User: The target is the phage tail tube protein, TTP, from Morganellaceae: MAYNIPNGSRVYIANKYGDEIKITSASNAEEVVLMVESATGIAKGDIVHVSSGWKKASGAYRVKAVTEKNITLEGLDTTDKNTFPVGGGAGSLKKVLAWEVMPQVMTLSTEGGE

The starting minibinder is: QYAGEKFTLSIGVFPENKKDYFINVKLSRAKSGEILDESSMIVKKKDLEKTLFEIIKANKKKIGPDAELETYIVLELN

Predicted starting complex, target first:
């Protein structure tokens, strides 16, 4: 089965990750702040894969800001305590180190010869 | 409305159980990071590839033919 990527779009798939970093807590804020033991190796602009005890907070995010022990994520508002119960935001994250560009059209059928 | 603008589609895929994945999807303006839409779903493992293409297609349609979409898929499949 071939799937055509729409014109005007490009798809990147993460294919290499850094070490997992434990998230000890997460803020309830318009821009979530993740507390970690050490943010070494994480920089502003990195893409991180977050696995959160708040299931709705799990996802891929761009890092907005970093200190020694805090990572602020772009585009995650955790102020709704029904969705993001206080104390529930622990988890883990890892940095995406490399991306693979997905082909515009899957062409496996062109290899129908031997 | 969005002609010429670049958008980012962030897709996170996580193990949910033996047969399913959990998928989180976020559509944002690439320059500002402004979130336009956010959703999540559970999908059968055998349907992952089909579902990912459907998500990309739907979001490209949402921003229109003249806007550009960059999709970033981050997978944890075990």
């Amino acid at each position: 089965m071939a799937y055509n990527i729409p014109n005007g779009s490009r798809v990147y798939i993460a294919n290499k990750y850094g070490d997992e970093i434990k998230i000890t807590s997460a803020s309830n804020a318009e821009e979530v702040v993740l507390m970690v033991e050490s943010a070494t190796g994480i920089a502003k602009g990195d893409i991180v894969h977050v696995s959160s005890g708040w299931k709705k907070a799990s996802g891929a995010y761009r890092v907005k800001a970093v200190t020694e022990k805090n990572i602020t994520l772009e585009g995650l508002d955790t102020t709704d305590k029904n969705t993001f119960p206080v104390g529930g935001g622990a988890g883990s994250l890892k940095k995406v180190l490399a991306w693979e560009v997905m082909p515009q059209v899957m062409t496996l059928s062109t290899e129908g010869g031997e | 409305q969005y002609a010429g603008e670049k958008f980012t589609l962030s897709i996170g895929v996580f193990p949910e159980n033996k047969k399913d994945y959990f998928i989180n999807v976020k559509l944002s303006r690439a320059k500002s990071g402004e979130i336009l839409d956010e959703s999540s779903m559970i999908v059968k493992k055998k349907d992952l590839e089909k579902t990912l293409f459907e998500i990309i297609k739907a979001n490209k349609k949402k921003i229109g033919p003249d806007a550009e979409l960059e999709t970033y898929i981050v997978l944890e499949l075990n």

Expert: All structures and binding effects here are model predictions, so experiments might show something different.

User: In which direction does F22V+E68P on the binder push predicted binding?

Expert: Downward, so the starting design remains the parent, the best so far. Binder F22 rests against target K55, which the shorter valine no longer reliably reaches. Position 68 only grazes target G8 either way, but proline may distort its strand, and binder L69 loses target S9. Either swap could be responsible.

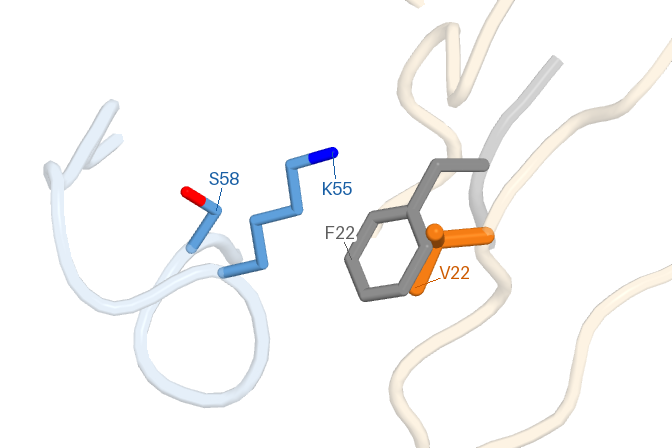
F22V near target K55 and S58, with the old side chain gray, the new one orange and target residues blue. These views use one predicted model apiece and draw its polar contacts as dashes; some don't hold up in repeat predictions, and the text doesn't count them.

User: True or false: relative to the parent, F14Y+F22K would favor binding.

Expert: False; it is predicted to disfavor binding strongly. Binder F14 nestles among target H49, V50, S51, S58 and G59, whereas tyrosine keeps only G59. Lysine at 22 loses target K55, perhaps through charge repulsion, and binder E16's salt bridge to K55 goes too.

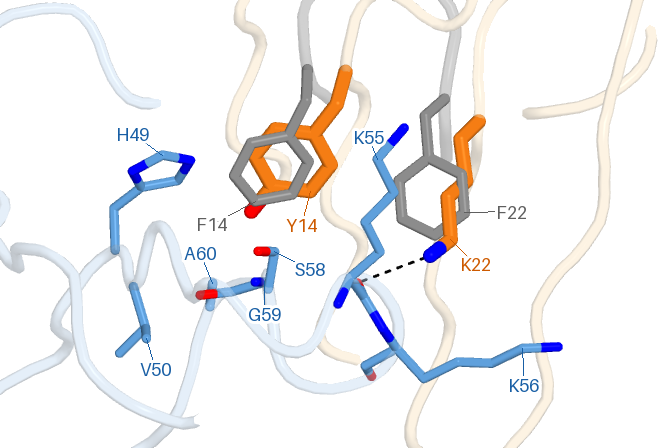
F14Y+F22K with target H49, V50, K55, S58 and G59.

User: Suppose we introduce F53Y+K57Y. What happens to binding?

Expert: Predicted binding increases, and this becomes the parent. Both positions lie on the binder's helix. Tyrosine at 53 keeps target Y3 and trades I5 for N4 and M106. At 57, a ring lies against target P6, which lysine hardly reached. Aromatic rings suit proline's flat face, though the swaps' contributions can't be separated.

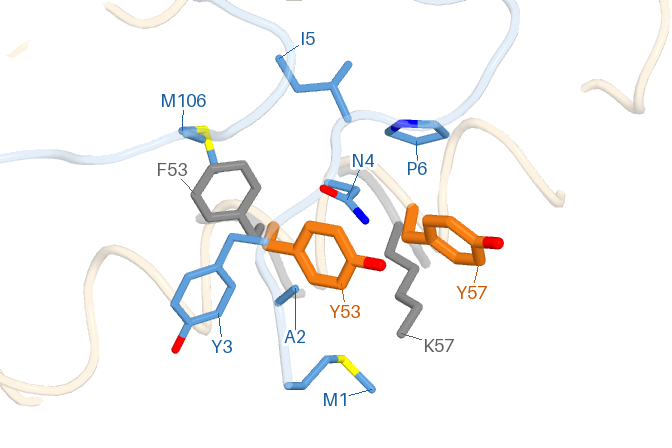
F53Y+K57Y with target Y3, N4, I5, P6 and M106.

User: Claim: G12I+Y53V and the parent bind about equally. True or false?

Expert: False; the variant is predicted to bind much worse. Valine at 53 loses target N4, and its branch near the backbone suits helices poorly. Isoleucine at 12 presses against target G59 and A60, while binder S10 loses A60 and F14 loses V50 and G59. The added bulk may prop that strand away.

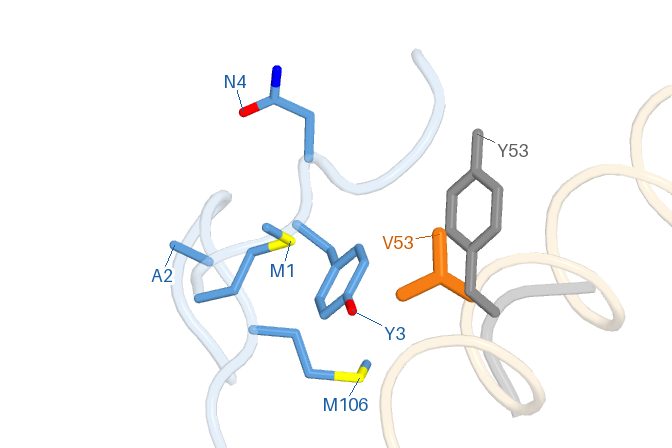
Y53V with target Y3, N4 and M106.

User: Which way does S10I+Y53A move binding?

Expert: Nowhere; the prediction stays about level, and the parent stays. Alanine at 53 also loses target N4, but is comfortable in a helix. Isoleucine at 10 extends from target A60 to I47 and R62, possibly offsetting that loss and the missing salt bridge from binder E16. A ring at 53 is apparently dispensable here.

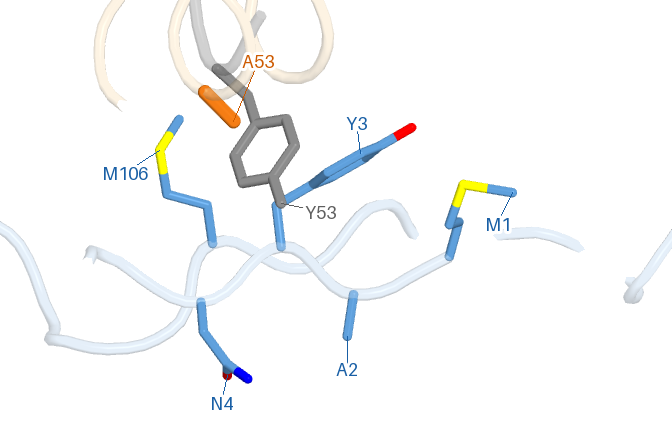
Y53A with target Y3, N4 and M106.

User: True or false: I35L+E70Q+T71V would favor binding.

Expert: True, as modelled, and all three swaps carry forward. Binder 71 lies in the strand that pairs with target R10 and Y12 through backbone hydrogen bonds. Valine keeps these and offers target V11 a fully nonpolar neighbor, a plausible but unisolated benefit. L35 still meets target G75, Q70 only skims target R10, and binder V13 gains a backbone hydrogen bond to target H49.

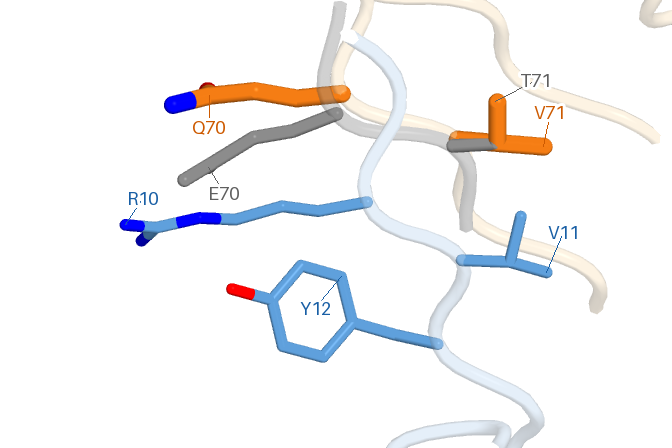
T71V+E70Q with target R10, V11 and Y12.

User: What happens if we introduce E49M+I73M?

Expert: Predicted binding decreases. Methionine at 49 reaches target M106 and L108, but at 73 it loses V11, keeping I13 and the backbone pairing. Isoleucine's branched shape probably fits this strand better. Binder V13 and E76 also lose target H49.

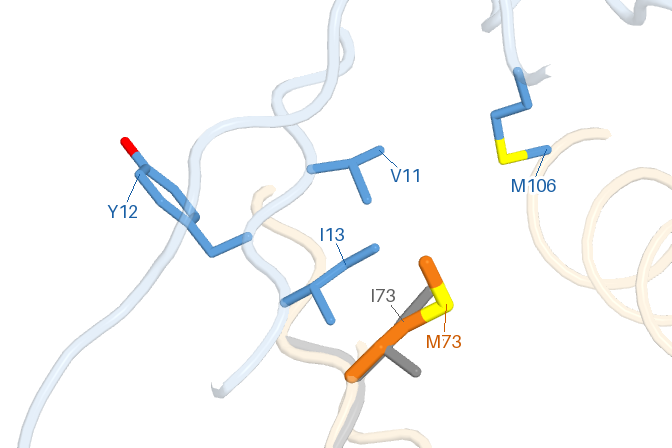
I73M with target V11, Y12, I13 and M106.

User: Claim: Y21E+S32N+V71I binds about as well as the parent.

Expert: False; it is predicted to bind worse. Isoleucine at 71 retains the pairing and target V11, and adds S9. Position 21 has no stable target contact before or after, and loop position 32 shifts from brushing target R62 to brushing E74. These contacts don't explain the decline.

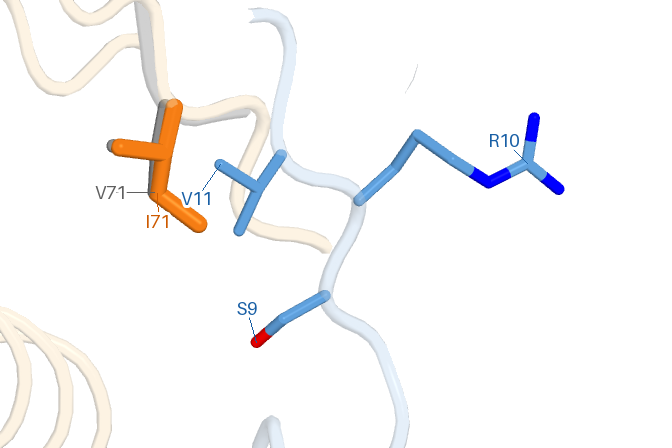
V71I with target S9, R10 and V11.

User: In which direction does L35Q+Y53T push binding?

Expert: Sharply downward in the prediction. In this parent, binder Y53 touches target Y3 and N4 and hydrogen-bonds to N4's backbone; threonine keeps only Y3. Like valine, it branches near the backbone and may strain the helix, which would fit alanine being tolerated. The polar glutamine at 35 also largely lets go of target G75.

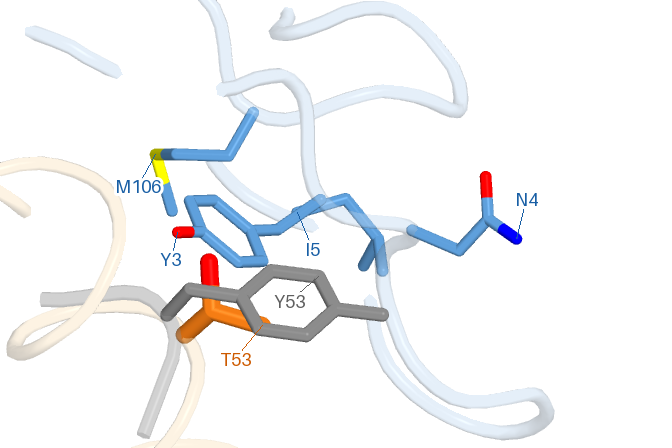
Y53T with target Y3, N4, I5 and M106.

User: True or false: Y57W+V74I would favor binding.

Expert: False; predicted binding falls steeply, and the binder can't be placed reliably. In the parent, Y57 covers target P6, while V74 sits among target Y17, H49, A60, V96 and W99. Both replacements are bigger, so crowding is plausible, but there are no trustworthy new contacts to check.

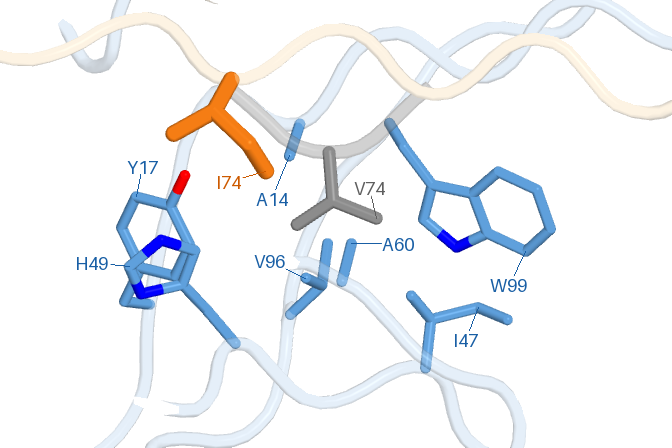
V74I with target Y17, H49, A60, V96 and W99.

User: Suppose we make L35Y+V74M. What happens?

Expert: Predicted binding decreases greatly. Methionine at 74 meets the same target residues as valine, and tyrosine at 35 adds target Y61 to G75. However, binder S10 loses target A60, and V13 and E76 lose H49. Extra bulk at either site may push neighboring contacts apart.

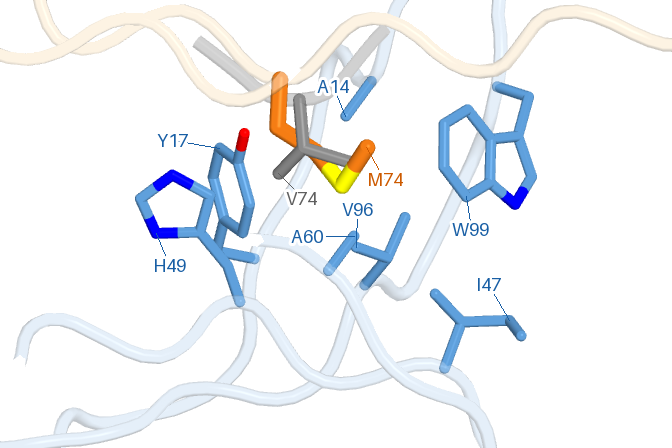
V74M with target Y17, H49, A60, V96 and W99.

User: Claim: Y53I+V71Q and the parent bind about equally.

Expert: False; the variant is predicted to be far weaker, with no dependable binding arrangement. Isoleucine puts another branched residue in the helix and can't supply Y53's hydrogen bond to target N4. Glutamine would bring a long polar side chain against target V11, where valine fits. Either could contribute.

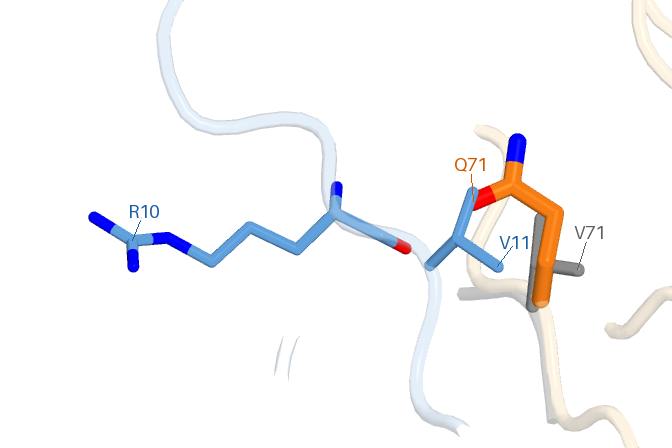
V71Q with target R10 and V11.

User: Which way does S32T+V74S push binding?

Expert: Upward in the prediction, making this the new parent. Serine at 74 gives up target A60, V96 and W99, but stays against Y17 and H49 and hydrogen-bonds to H49, which binder V13 and E76 lose. Position 32 remains at the fringe of target R62. Given the isoleucine and methionine rounds, a small polar residue seems to suit 74, although T32 may contribute.

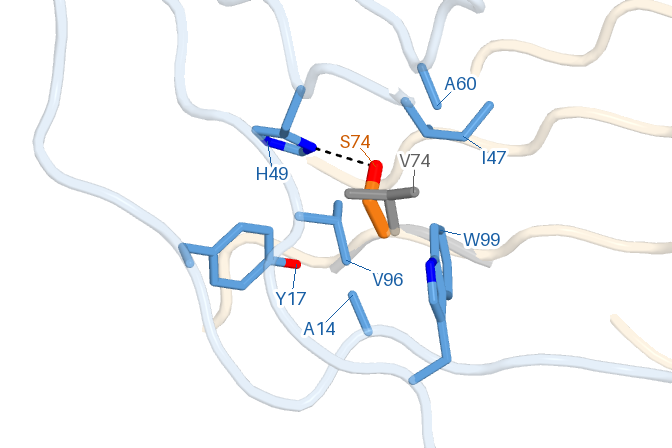
V74S with target Y17, H49, A60, V96 and W99.

User: True or false: E16D+I56R would favor binding.

Expert: False; it is predicted to disfavor binding. Aspartate preserves the salt bridge to target K55. Binder I56 touches target P6 and V11, whereas arginine keeps only V11. Binder Y53 also loses target Y3 and N4, and Y57 loses P6, suggesting that a long charged residue unseats the helix from this nonpolar patch.

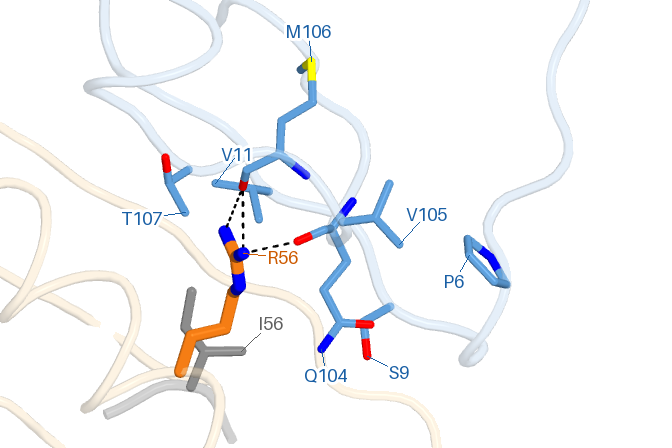
I56R with target P6, S9, V11 and M106.

User: What happens with K31R+Y57F?

Expert: Predicted binding drops sharply, and the binder's placement becomes uncertain. Binder K31 is a loop residue with little hold on target R62. Y57 lies against target P6 and, in this parent, hydrogen-bonds to the backbone of N4. Phenylalanine lacks the necessary hydroxyl, a reasonable explanation, though arginine's part is unknown.

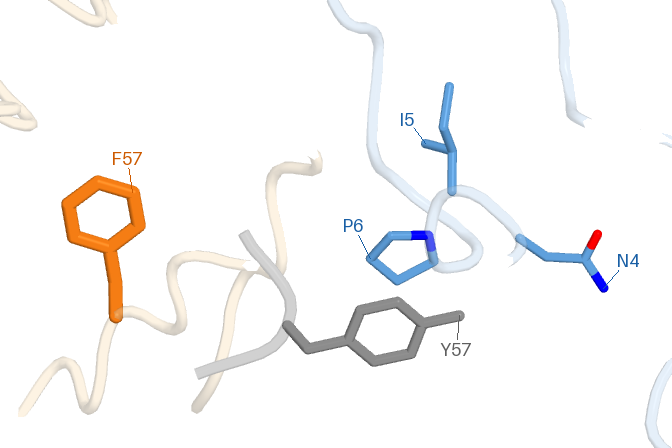
Y57F laid onto the parent's pose, with target N4, I5 and P6.

User: Claim: T8I+Q70E binds about as well as the parent.

Expert: True, they are predicted to bind about equally, and the parent is kept. Isoleucine at 8 makes firmer contact with target R62 than threonine does. Glutamate at 70 only skims target R10 and Y12, forming no salt bridge. Both positions seem peripheral.

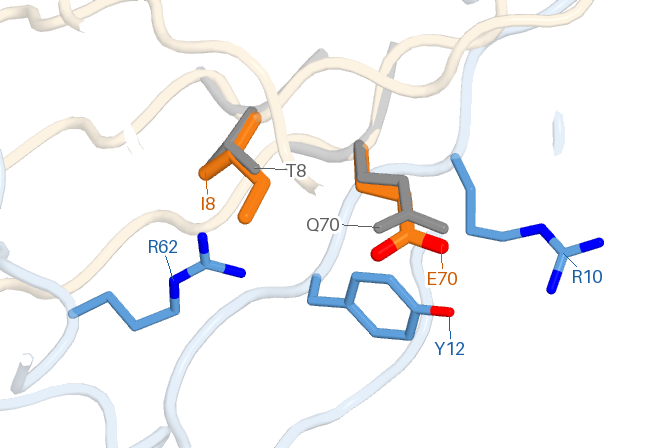
Q70E+T8I with target R10, Y12 and R62.

User: In which direction does I11E+F22H push binding?

Expert: Far downward, with no convincing bound structure predicted. Binder I11 scarcely meets target A60, so a charge there might instead upset the binder's own fold. Histidine makes the ring against target K55 smaller and more polar. Valine and lysine at 22 also accompany declines, though none of these swaps occurs alone.

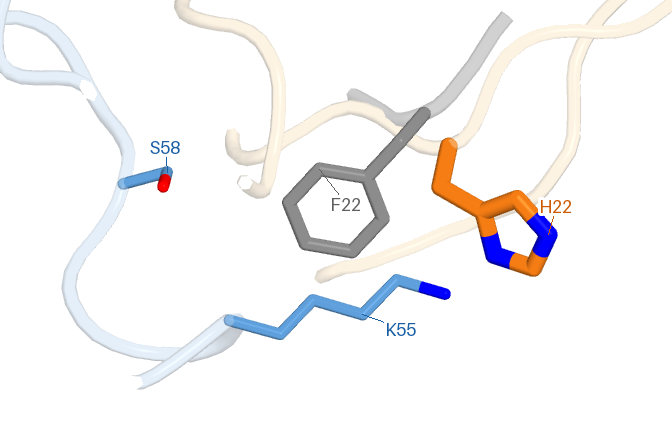
F22H laid onto the parent's pose, with target K55 and S58.

User: True or false: S10L+F14E+Q70E would favor binding.

Expert: False; predicted binding is essentially unaffected, so the parent stands. Glutamate at 14 replaces the ring's packing with hydrogen bonds to target H49, S51 and S58. Leucine at 10 adds target I47 and Y61 to A60, E70 stays marginal, and binder S74 loses target Y17. Gains and losses may cancel. The site facing 14 appears to accept polar partners, so tyrosine's earlier result may reflect its size or the accompanying F22K.

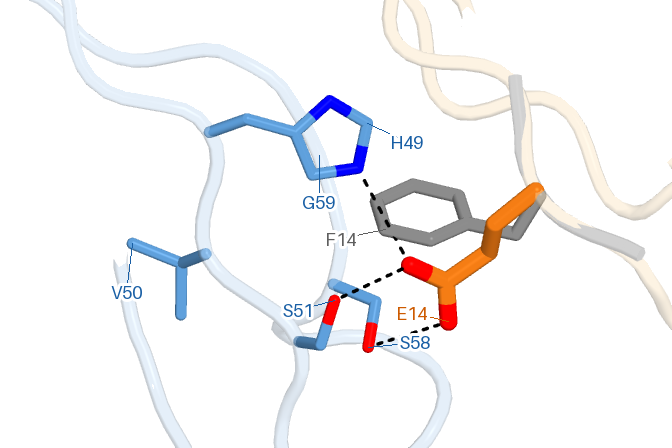
F14E with target H49, V50, S51, S58 and G59.

User: Which design is best overall?

Expert: The one carrying S32T+I35L+F53Y+K57Y+E70Q+T71V+V74S, which has a confidently modelled interface and is predicted to bind far better than the start: QYAGEKFTLSIGVFPENKKDYFINVKLSRAKTGELLDESSMIVKKKDLEKTLYEIIYANKKKIGPDAELQVYISLELN

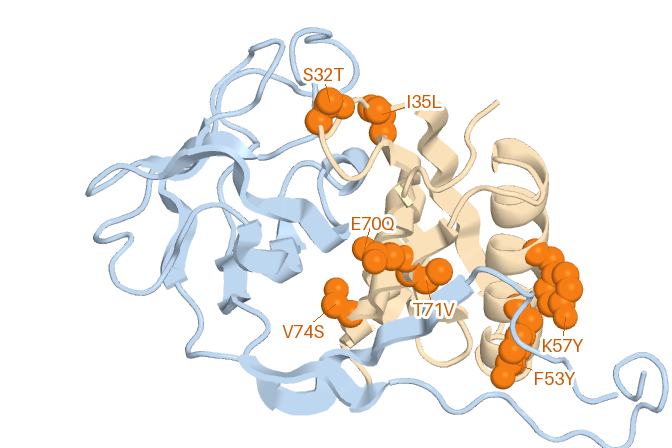
The final complex, with the target pale blue, the binder pale orange and side chains that differ from the start as orange spheres.

User: What does this target want from a binder?

Expert: The predictions favor a strand, binder 69 to 75, that pairs backbone to backbone with target G8, R10, Y12 and A14. Along it they favor compact nonpolar V71 and I73 against target V11, and a small hydrogen-bonding serine at 74 beside target H49.

On the helix, they favor nonpolar I56 against target P6 and V11, with tyrosines at 53 and 57 along target Y3, N4 and P6. Elsewhere, the best design keeps aromatic F22 and acidic E16 at target K55, L35 at target G75, and F14 near target H49 and S58, where glutamate may also serve. Binder positions 8, 10 and 70 appear more permissive.

Since swaps come in combinations, individual preferences are inferences. The predictions argue against valine, threonine or isoleucine at 53, extra bulk at 12, 35 or 74, arginine at 56, long side chains at 71 or 73, and replacing F22 or Y57.